Target, a putative type IV secretion system lipoprotein VirB7 from Mucilaginibacter: MRKIFLFAFAALALTACNDPKSQEKAILDDVIKIHDSVMTYDDQLMHNKMKLDTLMNIAKNEEAKARIKDLVGRLNKADSSMSNWMNKFDAAQKGKSHTEIMNYLSEQKKQVKAIDSVVKSAVTESAEYLKPFKK

Starting binder, an 85-residue minibinder: MDSRAFREAILKLKGNPSNPEEVRELIRKFGLDSEDRELLARRLAEVRFELFYFYQQGVLSEEEAERIFDAILEAVEEIRRRRSQ

In silico complex, binder last:
Amino acid sequence: MRKIFLFAFAALALTACNDPKSQEKAILDDVIKIHDSVMTYDDQLMHNKMKLDTLMNIAKNEEAKARIKDLVGRLNKADSSMSNWMNKFDAAQKGKSHTEIMNYLSEQKKQVKAIDSVVKSAVTESAEYLKPFKK
Amino acid sequence: MDSRAFREAILKLKGNPSNPEEVRELIRKFGLDSEDRELLARRLAEVRFELFYFYQQGVLSEEEAERIFDAILEAVEEIRRRRSQ
């Protein structure tokens, strides 16, 4: 195969990726990738919450109780934010123009990025607190 | 959780939306039998999200997505009824 022939094939593929439907799919794929990243924290979120609930039952120190309550609250809020976002998400966008779809998906990408940050923070902070209590 | 594995499990119900063995396996593997109401609500939101995504992608028809969701909900409700005995 000639190098010129291969280059022309690659250029044609790039042009096809710029149509309105391809642009909508690309940003939707970004949203889904972020959603999938958030979902990787589910098991650790649940595990950390269960460990903190157990520690709360035996805690005697008021400062420790307050910290545990704060961490559980952050984990619960992170989980609710993700559930609410998923329940409201409308991937189909029936009857919407290209501009409306791009604006919607751009906004959803911003929202799920913020949720990703909140989930990671809640999981990381609770994991750090739990380190000395391993098992 | 592994979102790819979750999508694959949901997709196994295409063509067999009410397959009781596949529905039970999905429920067990992905915590849809949880007694924690917040976790269960989170996992049901995920089921709805993935079915809606499959519908938008043309992988499932609206009817197929509805039948799969109904089969999962019915199985979840049955588990909860049995626990309240």

The site spans the target's helical stretches from Leu28 to Lys49 and Asn76 to Asn87, plus the loop running to Lys94. It mixes nonpolar residues, including Ile32, Met39, Met46 and Met86, with aspartates at 36, 42, 43 and 79. The binder meets it mainly through helix 3. All structures and binding outcomes here are computed predictions, with no experimental measurement behind them.

## Candidate 1: position 42

The replacement p.Arg42Met removes a helix 3 arginine that forms salt bridges with target Asp42 and Asp79 and rests against Met82 and Ser83. The candidate scores far below the starting design, and no reliable complex emerges. The starting interface may have too little support elsewhere to absorb the change.

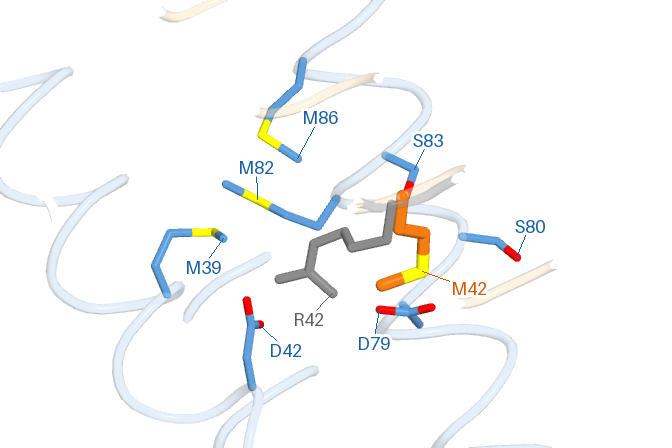
The p.Arg42Met site near target Asp42, Asp79 and Met82, with the old side chain gray, the new one orange and target residues blue. In every panel, a dashed line is a polar contact in that particular model; only those that persist from model to model count as bonds in the text.

## Candidate 2: positions 45 and 56

In p.Ala45Glu + p.Gln56Met, both on helix 3, the alanine sits against target Ser83 and Met86, and the glutamine against Leu28, Ala91 and Ala92. The pair scores far below the working design, with the binder's placement uncertain. Glutamate might crowd the alanine's space, but the two effects cannot be separated.

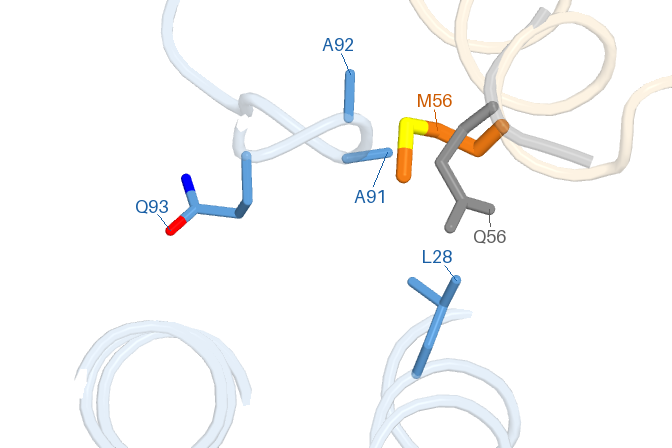
The p.Gln56Met site with target Leu28, Ala91 and Ala92.

## Candidate 3: positions 41 and 45

Here p.Ala41Leu + p.Ala45Pro changes two helix 3 alanines. The first has no consistent target contact, and the second touches target Ser83 and Met86. This candidate also scores far below the working design and lacks a dependable pose. Proline tends to disrupt helices, making it the likelier cause, though neither replacement is tested alone.

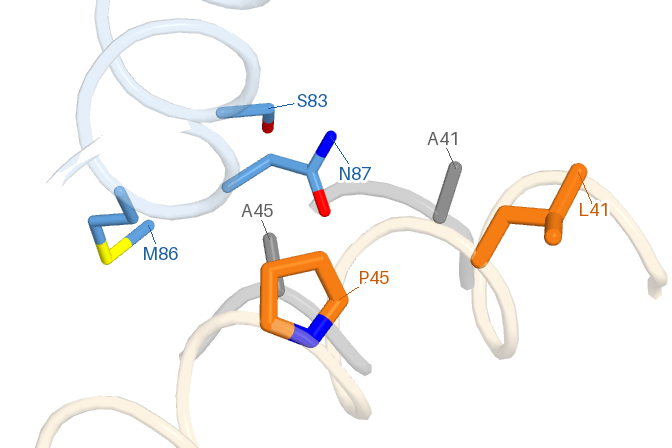
The p.Ala41Leu + p.Ala45Pro sites with target Ser83, Met86 and Asn87.

## Candidate 4: position 7

On helix 1, p.Arg7Ile replaces the salt-bridge partner of target Asp36. The result scores below the working design. Ile7 makes no lasting contact and the binder shifts: its Arg4 takes over target Asp36, while its Arg43 loses target Asp43. The substitute bridge apparently cannot preserve the original arrangement.

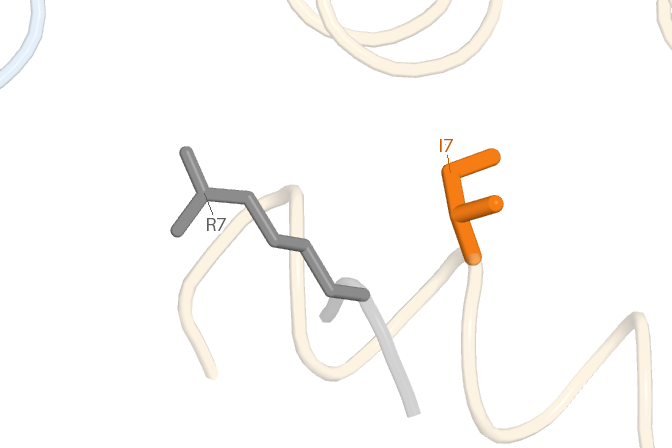
The p.Arg7Ile site, with no target residues drawn.

## Candidate 5: position 7

With p.Arg7Gln, the same partner of target Asp36 becomes polar but neutral. It scores below the working design, and its docking is uncertain. Taken with the isoleucine result, this suggests that the positive charge matters here.

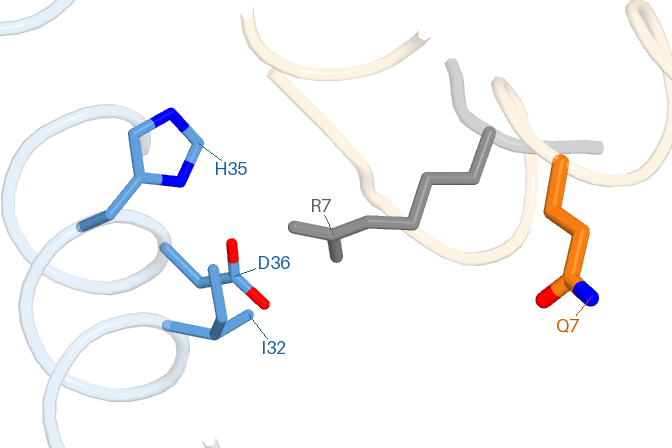
The p.Arg7Gln site with target Ile32, His35 and Asp36.

## Candidate 6: positions 42 and 46

The pair p.Arg42Phe + p.Glu46Met removes the bridges to target Asp42 and Asp79, along with a helix 3 glutamate that hydrogen-bonds to target His35 and lies against Met39 and Met86. The candidate scores far below the working design, with no trustworthy pose. Losing several polar contacts together may be responsible, but neither replacement can be singled out.

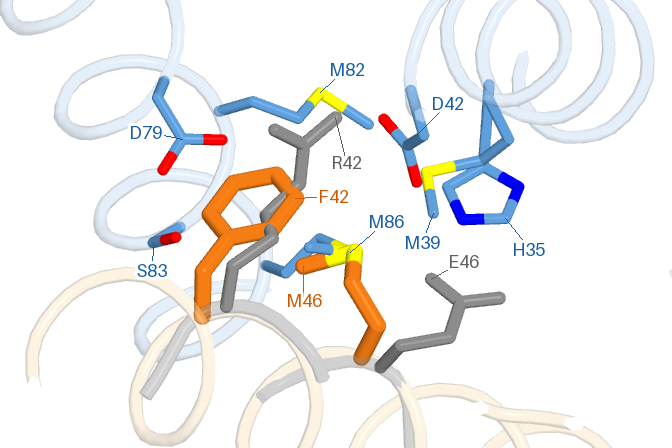
The p.Arg42Phe + p.Glu46Met sites with target His35, Met39, Asp42 and Asp79.

## Candidate 7: positions 52 and 56

Late in helix 3, p.Phe52Gln + p.Gln56Tyr changes a phenylalanine that only grazes target Phe89 and Ala91, and the glutamine beside Leu28, Ala91 and Ala92. The pair scores above the working design, and both replacements are carried forward. Gln52 hydrogen-bonds to the backbone of target Ala91, while Tyr56 covers Leu28 and Ala91. An amide suits exposed loop backbone and a ring suits nonpolar surface, so either or both could contribute.

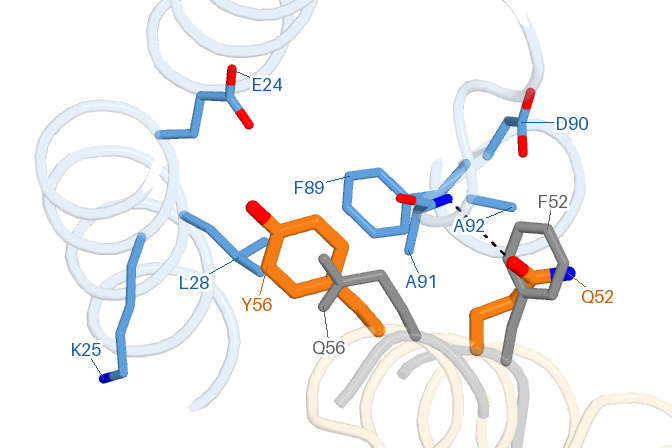
The p.Phe52Gln + p.Gln56Tyr sites with target Leu28, Phe89 and Ala91.

## Candidate 8: position 39

The helix 3 leucine changed by p.Leu39Ile leans on target Met46. The candidate scores about level with the working design and is not kept. Isoleucine retains that contact, as expected of a similarly sized nonpolar side chain.

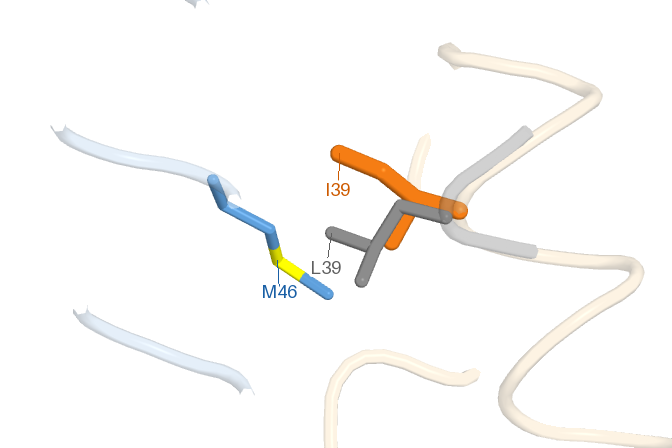
The p.Leu39Ile site with target Met46.

## Candidate 9: position 42

In p.Arg42Gln, the arginine still bridging target Asp42 and Asp79 gives way to a neutral amide. This scores roughly even with the working design, which stays unchanged. Gln42 only brushes nearby target residues, including Met39 and Met86, so the bridges seem dispensable in this background.

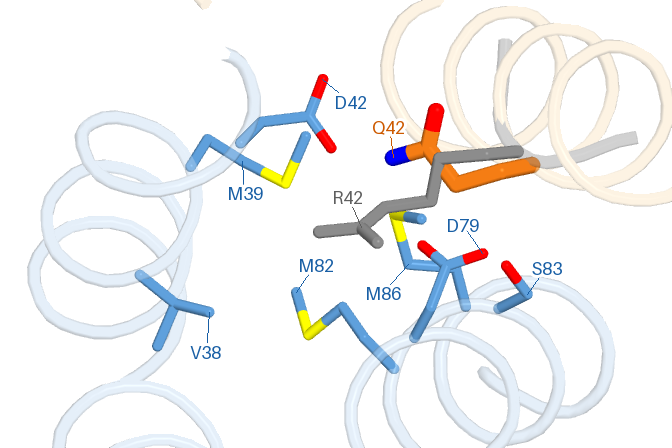
The p.Arg42Gln site with target Met39, Asp42, Asp79 and Met86.

## Candidate 10: position 49

The replacement p.Phe49Thr removes a helix 3 ring nestled among target Ile32, His35, Trp85, Met86 and Phe89. It scores far below the working design, leaving the binding geometry unresolved. Threonine is probably too small and polar to fill this largely hydrophobic pocket.

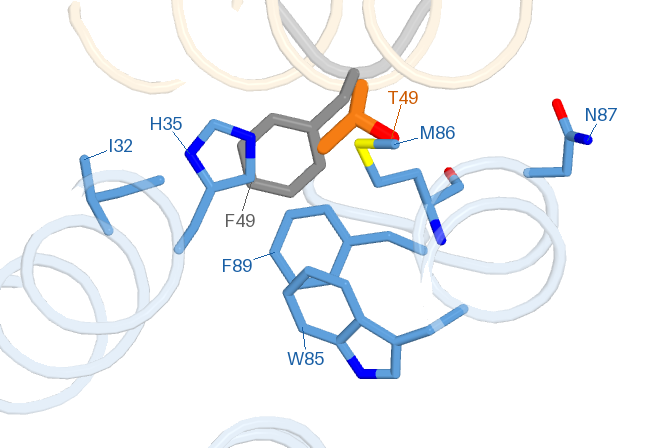
The p.Phe49Thr site with target Ile32, His35, Trp85, Met86 and Phe89.

## Candidate 11: position 45

With p.Ala45Asn, the methyl group against target Ser83 and Met86 grows into an amide side chain. The candidate scores below the working design. Asn45 hydrogen-bonds to the target's Ser83 backbone and touches Met86 and Asn87, but binder Arg48 loses its bond to the target's Phe89 backbone. Extra bulk and asparagine's poor helix propensity may outweigh the new bond.

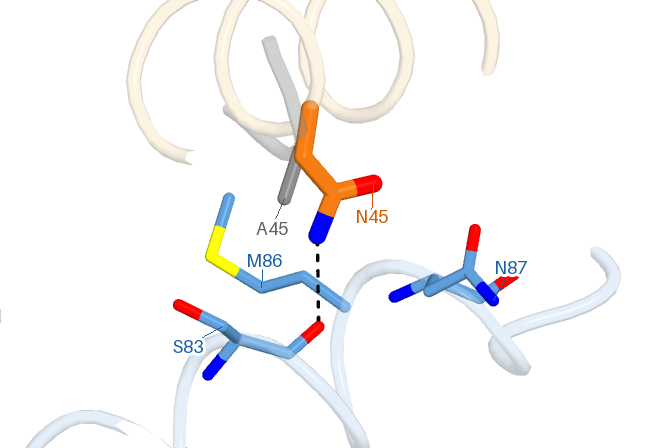
The p.Ala45Asn site with target Ser83, Met86 and Asn87.

## Candidate 12: position 62

On helix 4, p.Glu62Gln neutralizes the salt-bridge partner of target Lys94. It scores about the same as the working design and is set aside. Gln62 hydrogen-bonds to that lysine, which appears to be an adequate substitute.

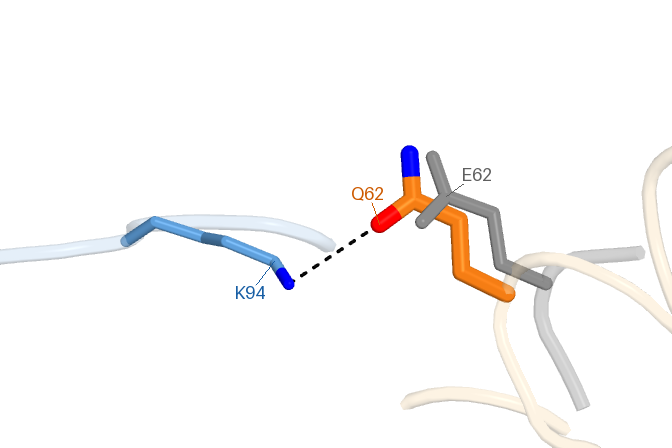
The p.Glu62Gln site with target Lys94.

## Candidate 13: position 49

The replacement p.Phe49Tyr adds a hydroxyl to the ring enclosed by target Ile32, His35, Trp85, Met86 and Phe89. The candidate scores far below the working design. Tyr49 loses target Ile32, and binder Glu46 loses its hydrogen bond to target His35. The pocket seems to accommodate the added polar group poorly.

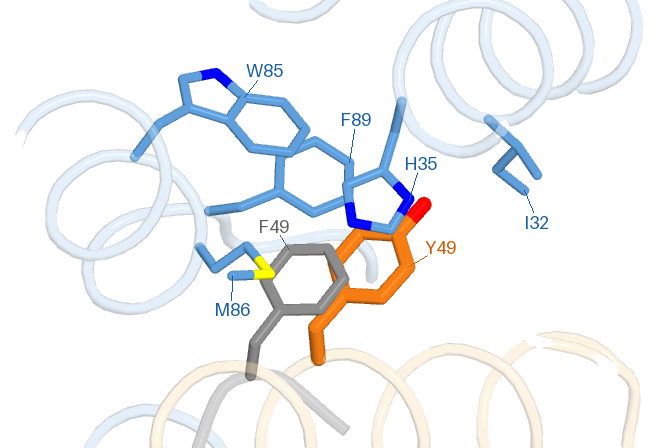
The p.Phe49Tyr site with target Ile32, His35, Trp85, Met86 and Phe89.

## Candidate 14: position 42

Now alongside binder Gln52 and Tyr56, p.Arg42Met again removes the bridges to target Asp42 and Asp79. It scores above the working design and is adopted. Met42 settles against target Met39, Asp79, Met82 and Ser83, and binder Tyr55 gains a hydrogen bond to target Lys94.

A flexible nonpolar chain plausibly suits the neighboring methionines. Only positions 52 and 56 differ from candidate 1, so their replacements may steady the complex enough for this packing to pay off.

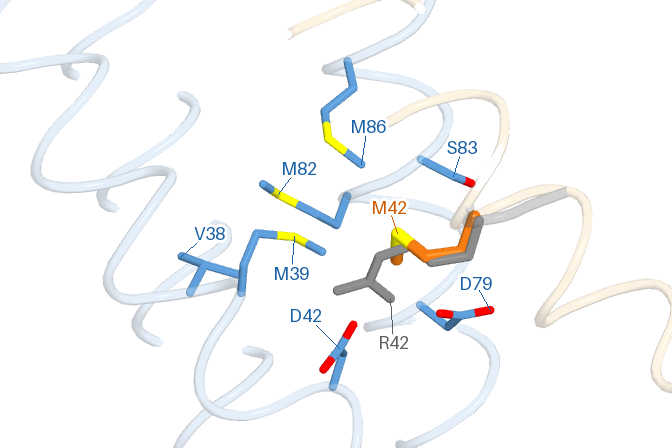
The p.Arg42Met site with target Met39, Asp79, Met82 and Ser83.

## Candidate 15: position 62

With p.Glu62Lys, the charge facing target Lys94 is reversed. The result scores far below the working design, and no convincing complex forms. Since neutral glutamine is tolerated, repulsion between the lysines is a likelier cause than the missing salt bridge.

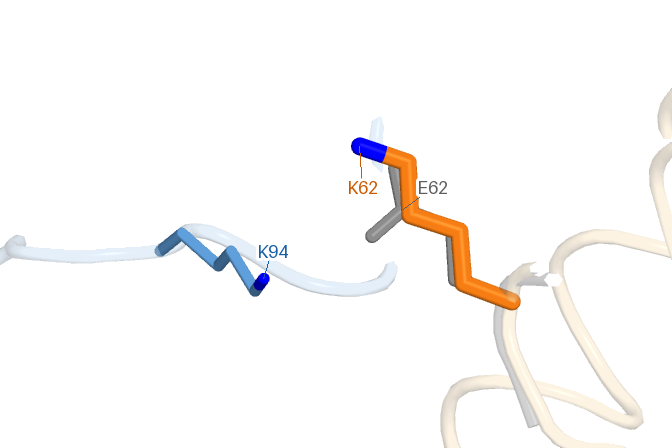
The p.Glu62Lys site with target Lys94.

## Candidate 16: position 38

In p.Glu38Trp, the old helix 3 residue only skims target Lys49, Asn76 and Asp79. The candidate scores on a par with the working design and is not retained. Trp38 rests on target Asn76, while binder Tyr55 loses its bond to target Lys94. This polar edge may offer a large ring little.

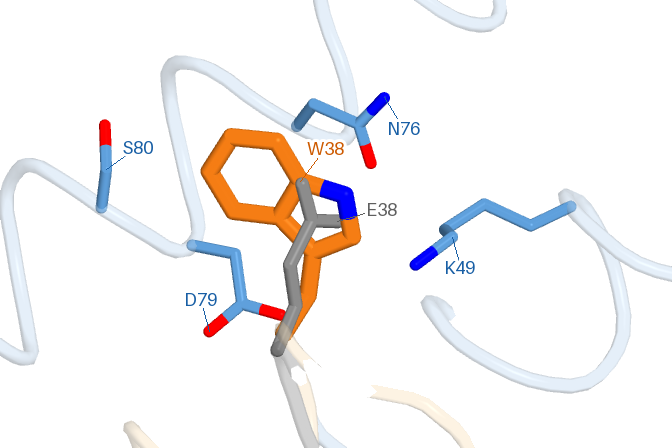
The p.Glu38Trp site with target Lys49, Asn76 and Asp79.

## Candidate 17: position 55

The replacement p.Tyr55Phe strips the hydroxyl from a helix 3 residue that touches target Ala92 and hydrogen-bonds to Lys94. It scores about level, so the working design keeps tyrosine. Phe55 holds target Ala92 but releases Lys94, suggesting that the hydrogen bond adds little.

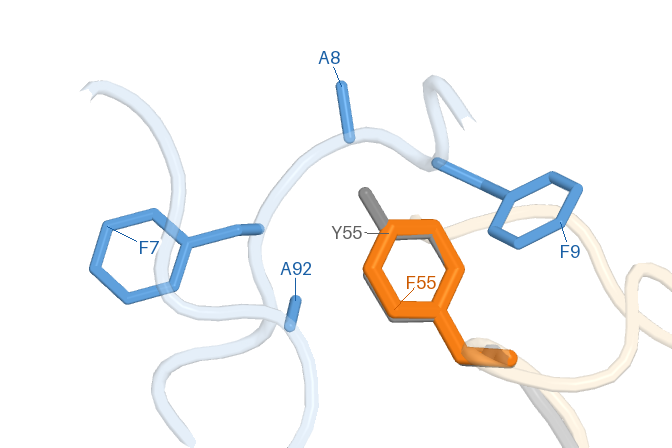
The p.Tyr55Phe site with target Phe7, Ala8, Phe9 and Ala92.

## Candidate 18: position 39

With p.Leu39Phe, the side chain on target Met46 becomes aromatic. The candidate scores above the working design and takes its place. Phe39 spans target Met46 and Asp42, and binder Glu38 settles against target Asn76 and Asp79. The broader packing may outweigh two apparent costs: binder Met42 leaves target Asp79 and Met82, and binder Asp36 approaches the like-charged target Asp79.

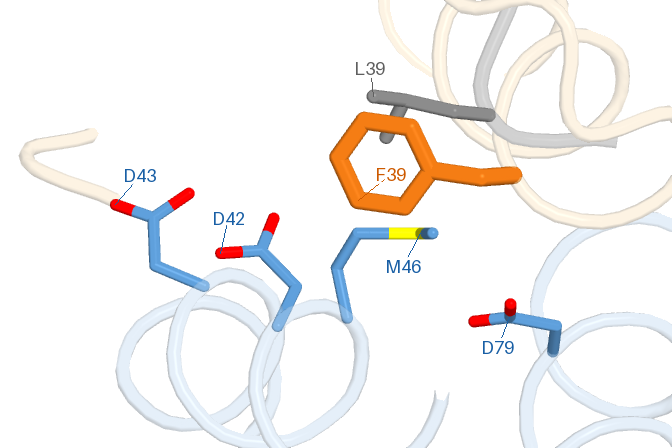
The p.Leu39Phe site with target Asp42, Asp43, Met46 and Asp79.

## Candidate 19: position 39

In p.Phe39Gln, the ring across target Asp42 and Met46 becomes an amide. This scores below the working design, so phenylalanine stays. Gln39 touches only target Met46, although binder Met42 regains target Asp79 and Met82. The reversal supports a preference for broad nonpolar coverage here.

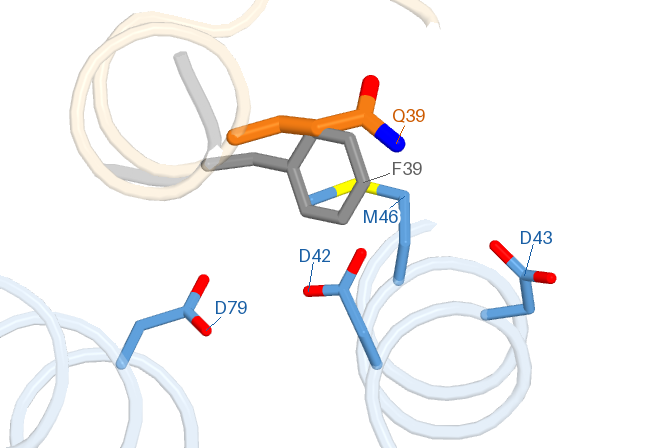
The p.Phe39Gln site with target Asp42, Asp43, Met46 and Asp79.

## The resulting design

The best design overall is candidate 18: MDSRAFREAILKLKGNPSNPEEVRELIRKFGLDSEDREFLAMRLAEVRFELQYFYYQGVLSEEEAERIFDAILEAVEEIRRRRSQ

It carries p.Leu39Phe + p.Arg42Met + p.Phe52Gln + p.Gln56Tyr and scores far above the starting design, with a confidently predicted interface.

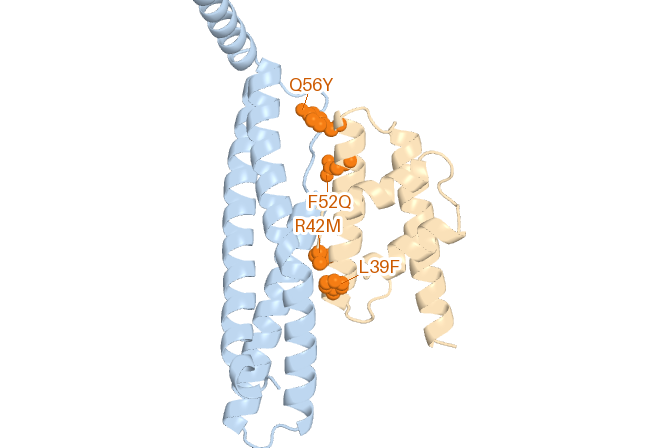
The whole final complex, with the target pale blue, the binder pale orange and side chains differing from the start as orange spheres.

## What this target wants

The predictions favor a binder helix with phenylalanine at 49, filling the target pocket of Ile32, His35, Trp85, Met86 and Phe89, and a small alanine at 45 against target Ser83 and Met86. At one end, they favor an aromatic ring at 39 over target Met46. At the other, they favor Gln52 and Tyr56, tested only together, beside target Ala91 and Leu28. With that pair present, methionine is preferred at 42, next to target Met39.

Among charged contacts, the predictions favor keeping binder Arg7 opposite target Asp36, while position 62 can be acidic or a neutral amide. Binder Glu46 and Arg43 retain contacts with target His35 and with Asp42 and Asp43, respectively, though neither is tested alone. The choices to avoid for predicted binding are a small or hydroxyl-bearing residue at 49, a bulkier or helix-disrupting one at 45, glutamine in place of the ring at 39, a neutral residue at 7, and a positive charge at 62 facing target Lys94.